Interviewer: What is the target, and where does the binder sit?

Designer: It is a YqcC family protein from Paraglaciecola, possibly just one domain of it. The binder, a nanobody, covers a largely hydrophobic helical surface and the loops on either side. The structures and the changes in binding all come from computer prediction, with nothing measured at the bench.

Interviewer: Here is the target sequence: MPCRYKEVEVLLKKLEKQMTLALLWSDAPPSDVDLNSQAPFACDKIPFEHWLQFIFIPKMTMVVNSRNSLPQNLLLMPMAEQSFLGRSHLSKVLLVIAEIDRWFECFSRESRV

And here is the starting nanobody: QVQLVETGGGLVQAGGSLRLSCATSGFDIDFSNVGWYRQAPGKERELVASITLFDRIKYADSVKGRFTISRDNAKNTISLEMNSLKPDDTAVYYCNIRPAFGPGSSNWGQGTQVTVSS

Computed backbone of the complex, before any changes:
């Protein structure tokens, strides 16, 4: 359904915008070694905001552009809450991440019907 | 419930070939880092080959040019094609998946024995 991919695209642009406004958007990509981390969200190598910018958004953009299957098991909020703890200026970023998690929870339920 | 089941191991003569398969269920393997590891008796588990979320492939130096890792997301399988096998390749081979978009850690199969005779 083209509508679902457009909705995901809107969410990804929203996330980029809020990260940019919150000064989380970086011009310096991590090394290939850091991006190949085997830890959850590459948490041993890069901060969560770099994982969002350099791994999550690019991968999801590829999926949207190619109309490939969307993930059935997406959950970002636990890591986001832990990573952004005590950084209240990131509240709008967290709101977008929660919106993304809710969208994919709904998508996963509908795909099981 | 998630599952990983390795198959395709066995006894093979040096110079021979095997194809290992990891049947997966409950994973988004398109959105996971995946790999094959091996463990010989008395040794630590070592990486053999991996595919990242962005389809970047890495091989251990000892297997470059001989082994090929692949994944088939439609069939939920991760494969390791092993050619020009050597006795030093004898080990239990494990499939590994780490979902990239969730808080979970690595998931391991139970392993399949590969034995390469002289």
């Amino acid at each position: 359904m083209p509508c679902r991919y457009k909705e995901v695209e809107v969410l990804l642009k929203k996330l980029e915008k809020q990260m940019t406004l919150a000064l989380l958007w970086s011009d310096a990509p991590p090394s290939d070694v850091d991006l190949n981390s085997q830890a959850p969200f590459a948490c041993d190598k890069i901060p969560f905001e770099h994982w969002l910018q350099f791994i999550f958004i690019p991968k999801m953009t590829m999926v949207v552009n190619s109309r490939n299957s969307l993930p059935q098991n997406l959950l970002l909020m636990p890591m986001a809450e832990q990573s952004f703890l005590g950084r209240s200026h990131l509240s709008k970023v967290l709101l977008v991440i929660a919106e993304i998690d809710r969208w994919f929870e709904c998508f996963s339920r509908e795909s099981r019907v | 419930q998630v599952q990983l089941v390795e198959t395709g191991g066995g006894l093979v003569q040096a110079g021979g070939s095997l194809r290992l398969s990891c049947a997966t269920s409950g994973f988004d393997i398109d959105f996971s880092n995946v790999g094959w590891y091996r463990q010989a008796p008395g040794k630590e588990r070592e990486l053999v080959a991996s595919i990242t979320l962005f389809d970047r492939i890495k091989y251990a130096d000892s297997v470059k040019g001989r082994f090929t890792i692949s994944r088939d997301n439609a069939k939920n399988t991760i494969s390791l094609e092993m050619n020009s096998l050597k006795p030093d390749d004898t080990a239990v081979y494990y499939c590994n998946i780490r979902p990239a978009f969730g808080p979970g850690s690595s998931n391991w199969g139970q392993g399949t024995q590969v034995t390469v005779s002289s």

Numbering runs sequentially along each chain, with no antibody scheme. The first mutant is P103→V, in the binder's CDR3. What does the proline touch, and what happens?

Designer: P103 rests against the target's L75. The edit is computed to be unfavorable. Valine keeps no steady contact with the target, perhaps because the proline ring holds the loop in a shape that reaches L75.

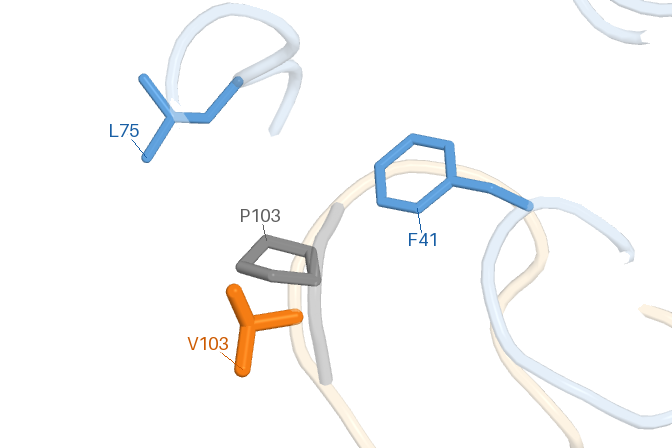
P103→V near the target's F41 and L75, with the old side chain gray, the new one orange and target residues blue. Only one of the repeated predictions is pictured each time, with dashes for its possible hydrogen bonds; the text counts only contacts that most of the models share.

Interviewer: What about N33→A/F101→D?

Designer: N33, in CDR1, only grazes the target's S37 and Q38. F101, in CDR3, nestles among the target's W51, F56, K59, M60, P71 and L74, and forms a backbone hydrogen bond with L75. The modelled interface deteriorates sharply, leaving no reliable pose. Putting a small charged group in that greasy pocket is the likelier cause, though the edits aren't separated.

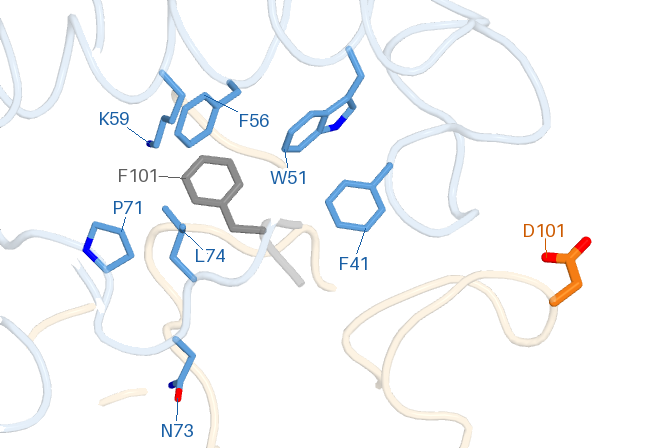
F101→D laid onto the earlier pose, among the target's W51, F56, K59, P71 and L74.

Interviewer: How does N96→D/P103→L fare?

Designer: N96, in CDR3, brushes the target's Q38, and P103 has its L75 contact. This mutant is far inferior by the score. The prediction cannot place the nanobody with confidence, so there are no new contacts to read. The added charge, the lost proline or both could be responsible.

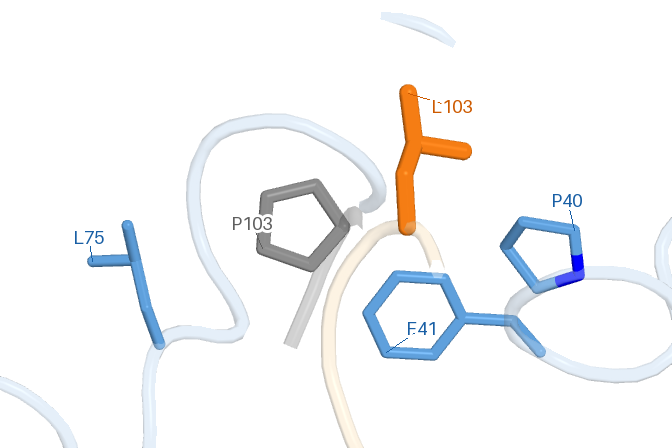
P103→L laid onto the earlier pose, near the target's P40, F41 and L75.

Interviewer: And the same leucine in a different pairing, K58→L/P103→L?

Designer: The binder's K58, in CDR2, has no lasting target contact, while P103 again starts on L75. The pair is computed to be unfavorable. L58 stays clear of the target, and L103 trades the target's L75 for F41 and P78. Since a pose survives with leucine here, N96→D probably contributes to the previous mutant's larger drop.

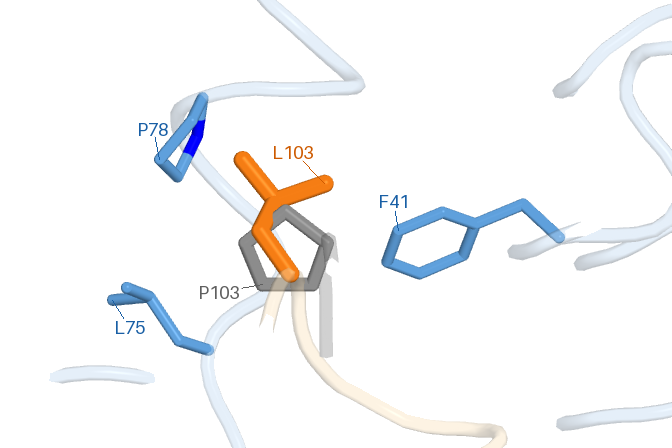
P103→L with the target's F41, L75 and P78.

Interviewer: What comes of L53→F/P103→R?

Designer: L53, in CDR2, lies against the target's K59 and makes a backbone hydrogen bond to it. P103 leans on L75. The modelled interface deteriorates severely, and no dependable pose remains. Phenylalanine may crowd K59, and arginine brings charge to a nonpolar patch, but I can't apportion the blame.

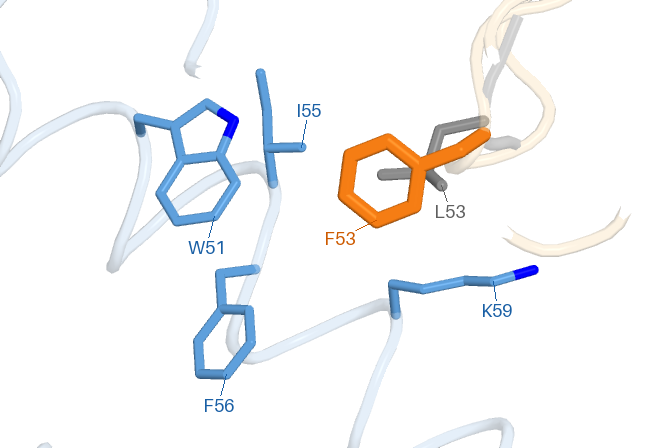
L53→F near the target's W51, I55, F56 and K59.

Interviewer: Take G102→S, in CDR3.

Designer: The glycine has only faint contact with the target's F41 and L75. Serine is superior by the score, and this mutant becomes the running best. S102 skims the same residues plus N73, and the neighboring P103 now reaches the target's F41 as well as L75. Serine allows fewer backbone shapes than glycine, so it may steady the loop in a useful position.

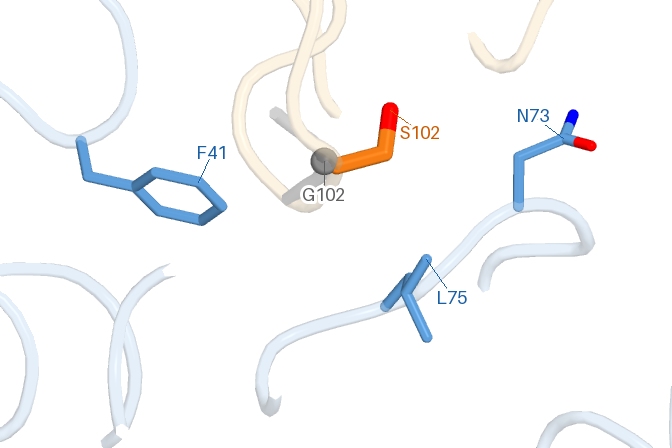
G102→S beside the target's F41, N73 and L75.

Interviewer: With S102 in place, what does F31→L/F54→Y do?

Designer: F31, in CDR1, sits against the target's K59, V63, L70 and P71. The binder's F54, in CDR2, covers the target's I55, P58, K59 and M62. The mutant is computed to be strongly unfavorable, with no trustworthy pose. Both edits look conservative, but leucine gives up a broad flat ring, and tyrosine adds a hydroxyl that needs room and a partner. Either could spoil a close fit.

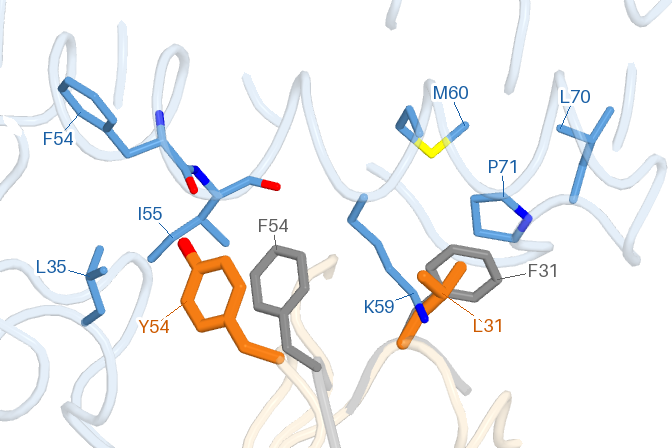
F31→L/F54→Y laid onto the earlier pose, near the target's I55, K59, M60, L70 and P71.

Interviewer: What about F101→Y alone?

Designer: F101 fills the pocket lined by the target's W51, F56, K59, M60, P71 and L74. Tyrosine is much inferior by the score. It keeps only W51 and L74 and loses the backbone bond to L75. The binder's A100 gains a backbone hydrogen bond with the target's F41, but the binder's F54 leaves M62, and R98 loses its bond to the Q38 backbone. The pocket seems unable to accept the hydroxyl, and the disturbance spreads.

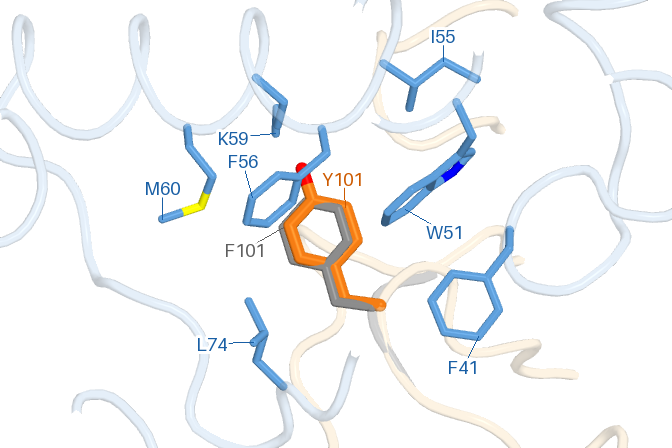
F101→Y among the target's W51, F56, K59, M60 and L74.

Interviewer: How does T52→G/S105→P turn out?

Designer: T52, in CDR2, just brushes the target's N36, and S105, in CDR3, makes no regular contact. The modelled interface improves, so both edits join S102 in the running best. Neither new residue holds on to the target. Elsewhere, the binder's R98 gains contact with the target's P40, while L53 stops pressing on K59 but keeps its hydrogen bond. Proline might stiffen CDR3, or glycine might let CDR2 settle. The contacts don't show which edit matters.

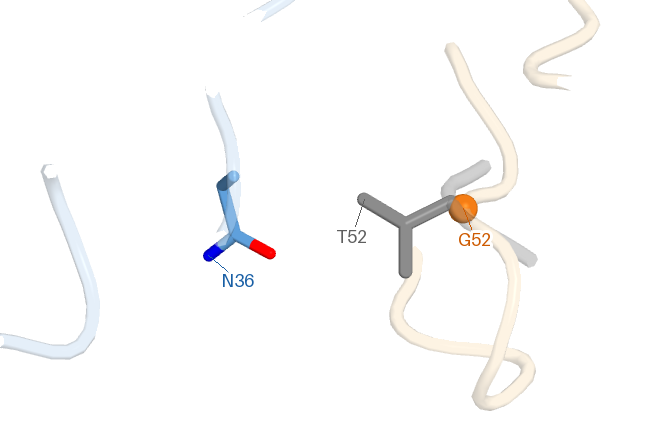
T52→G near the target's N36.

Interviewer: From that design, what does P103→Y give?

Designer: P103 now lies across the target's F41 and L75. The edit is computed to be unfavorable. Tyrosine keeps F41 but loses L75, and the binder's R98 comes off P40. Valine and leucine also miss L75 from this position, which suggests that proline's shape matters more than hydrophobic bulk.

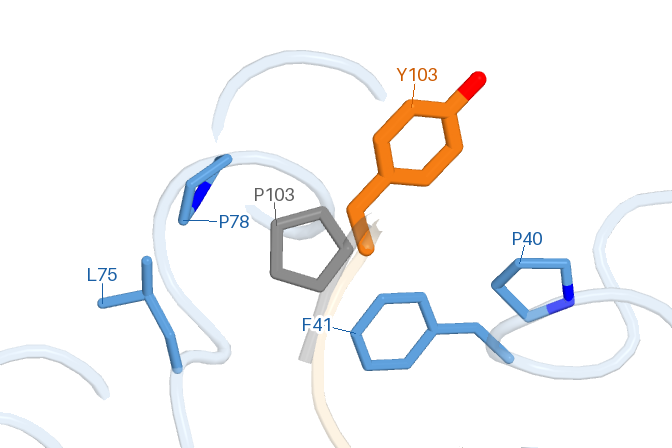
P103→Y with the target's P40, F41, L75 and P78.

Interviewer: And F31→Y/S102→P?

Designer: F31 contacts the target's K59, V63, L70 and P71, and S102 lightly meets F41, N73 and L75. By the score, the mutant is inferior to the running best. Y31 keeps the old contacts and hydrogen-bonds to the target's S69 backbone, while P102 meets W51 and M79. The pose shifts, bringing the binder's Y37 onto the target's Q38 and P40 and returning L53 to K59. However, the binder's D28 loses its contacts with P71 and Q72 and its bond to the N73 backbone. Those losses may outweigh the gains, though either edit could drive the shift.

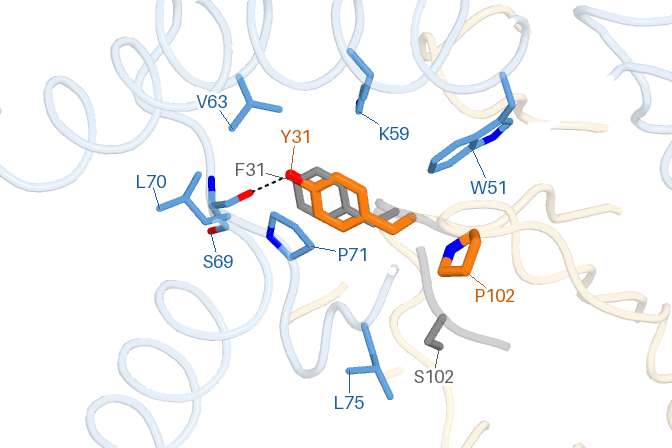
F31→Y/S102→P with the target's W51, K59, V63, S69, L70 and P71.

Interviewer: What happens with F54→E in the binder?

Designer: The ring spreads over the target's I55, P58, K59 and M62. With glutamate, the modelled interface deteriorates. E54 merely grazes I55 and forms no salt bridge with K59. The binder's K58 gains one with the target's D34, and Y37 bonds to Q38. But the binder's D28 loses P71 and a bond to N73, and D30 loses its backbone bond to K59. This stretch of helix apparently wants nonpolar cover, despite its lysine.

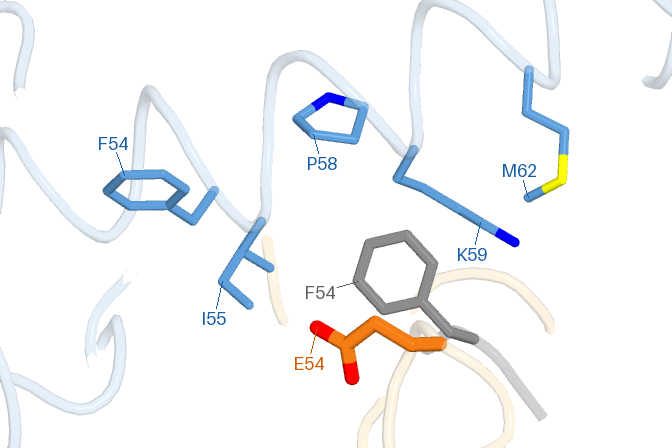
The binder's F54→E opposite the target's F54, I55, P58, K59 and M62.

Interviewer: What about N33→L/R98→L?

Designer: N33 sits at the fringe of the target's S37 and Q38. R98, in CDR3, hydrogen-bonds to the Q38 backbone and lies along A39 and P40. The pair is computed to be highly unfavorable, and no convincing pose emerges. Leucine has neither arginine's reach nor its side-chain hydrogen bonding, a plausible cause. Still, both mutants that alter N33 lose their pose, so that edit may matter too.

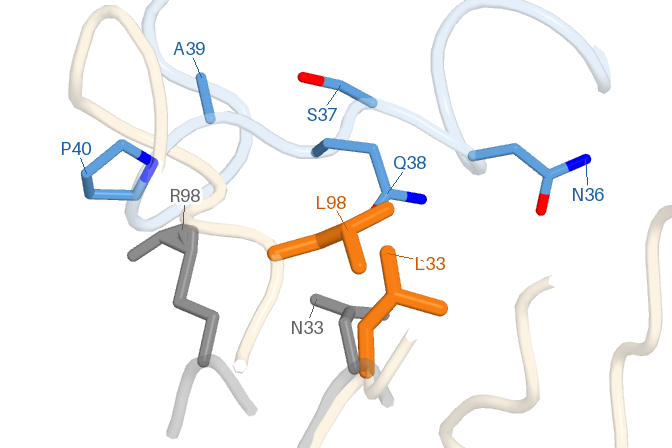
N33→L/R98→L laid onto the earlier pose, beside the target's S37, Q38, A39 and P40.

Interviewer: How does S32→N, in CDR1, compare?

Designer: The serine has no consistent contact with the target. The mutant is inferior by the score, and by a wide margin. Asparagine makes no contact either, yet the binder's D28 pulls away from the target's P71 and Q72 and loses its bond to the Q72 backbone. The larger side chain may reshape CDR1 from within, though the contacts don't reveal how.

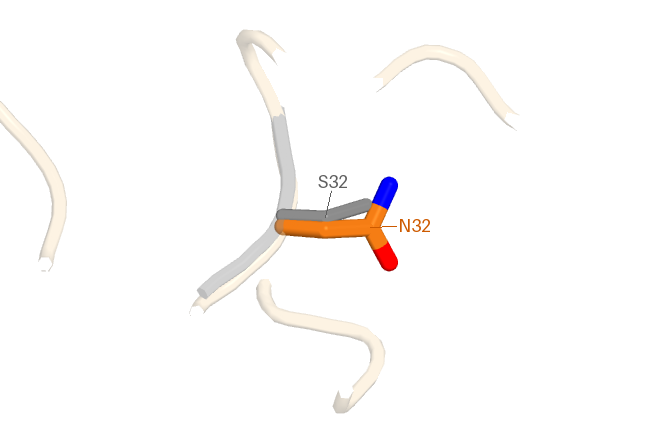
S32→N, with no target residue close enough to be drawn.

Interviewer: And editing that aspartate directly, D28→T?

Designer: D28 tucks against the target's P71 and Q72, hydrogen-bonds to the backbone of Q72 and N73, and makes a further bond to N73. The modelled interface deteriorates. Threonine holds none of these contacts, and the binder's D30 also loses its backbone bond to K59. A carboxylate is well suited to accepting bonds from neighboring backbone NH groups, and a lone hydroxyl probably can't replace it.

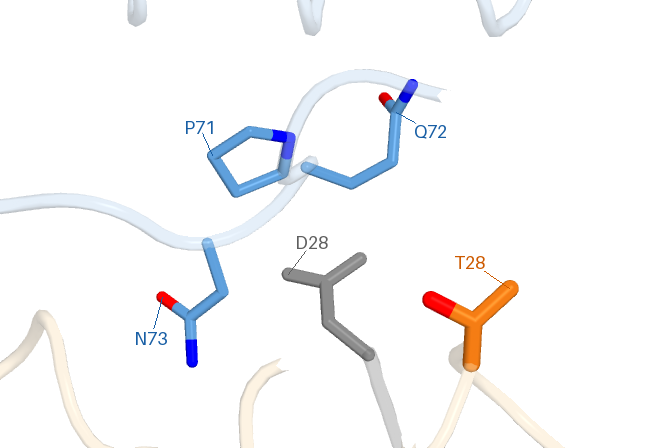
D28→T beside the target's P71, Q72 and N73.

Interviewer: What does F31→S/S102→K do?

Designer: F31 spans the target's K59, V63, L70 and P71, and S102 skirts F41, N73 and L75. This mutant is computed to be very unfavorable, with no pose to rely on. Serine would leave a hydrophobic patch uncovered, and lysine puts a long charged chain beside nonpolar residues. Either or both could explain it.

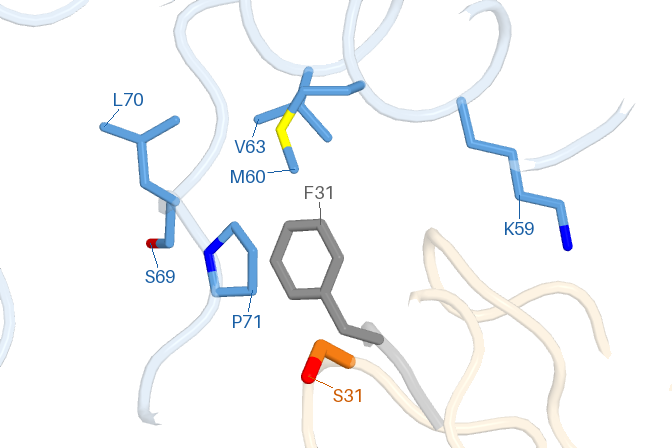
F31→S among the target's K59, M60, V63, S69, L70 and P71.

Interviewer: Which design is best overall?

Designer: The one carrying T52→G/G102→S/S105→P. It is far superior to the start by the score, although its predicted interface is only moderately confident. Its sequence is: QVQLVETGGGLVQAGGSLRLSCATSGFDIDFSNVGWYRQAPGKERELVASIGLFDRIKYADSVKGRFTISRDNAKNTISLEMNSLKPDDTAVYYCNIRPAFSPGPSNWGQGTQVTVSS

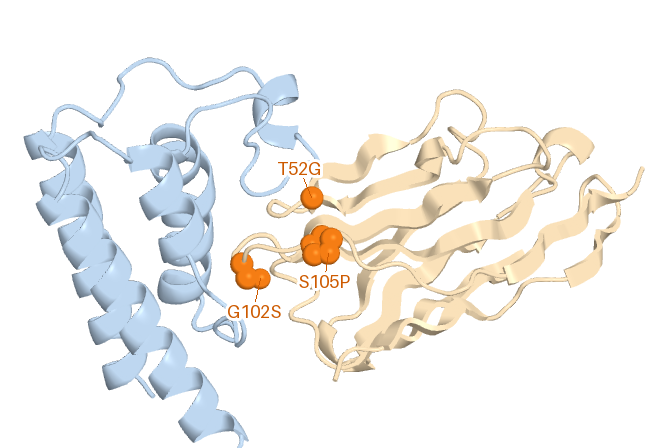
The whole final complex, with the target pale blue, the binder pale orange and side chains that differ from the start as orange spheres.

Interviewer: So what does this target want from a binder?

Designer: The predictions favor a core of phenylalanines around the target's K59. The binder's F101 fills the pocket by W51, F56 and L74, F54 covers I55, P58 and M62, and F31 covers V63, L70 and P71. The evidence is most direct for F101 and F54, since F31 changes only alongside other edits.

Around that core, they favor aspartate at binder position 28 for the target's Q72 and N73 backbone, and proline at 103 against F41 and L75. The best model also keeps the binder's R98 along the target's Q38 to P40, a salt bridge from R56 to the target's D32, and backbone bonds from D30 and L53 to K59, though none of these is tested alone.

The predicted gains come from positions with little or no target contact: serine at 102, and glycine at 52 together with proline at 105. Such positions still need care, as asparagine in place of S32 shows. The predictions argue against charge on the hydrophobic patches, a hydroxyl on the ring at 101, replacing P103, and edits that draw D28 away from the target.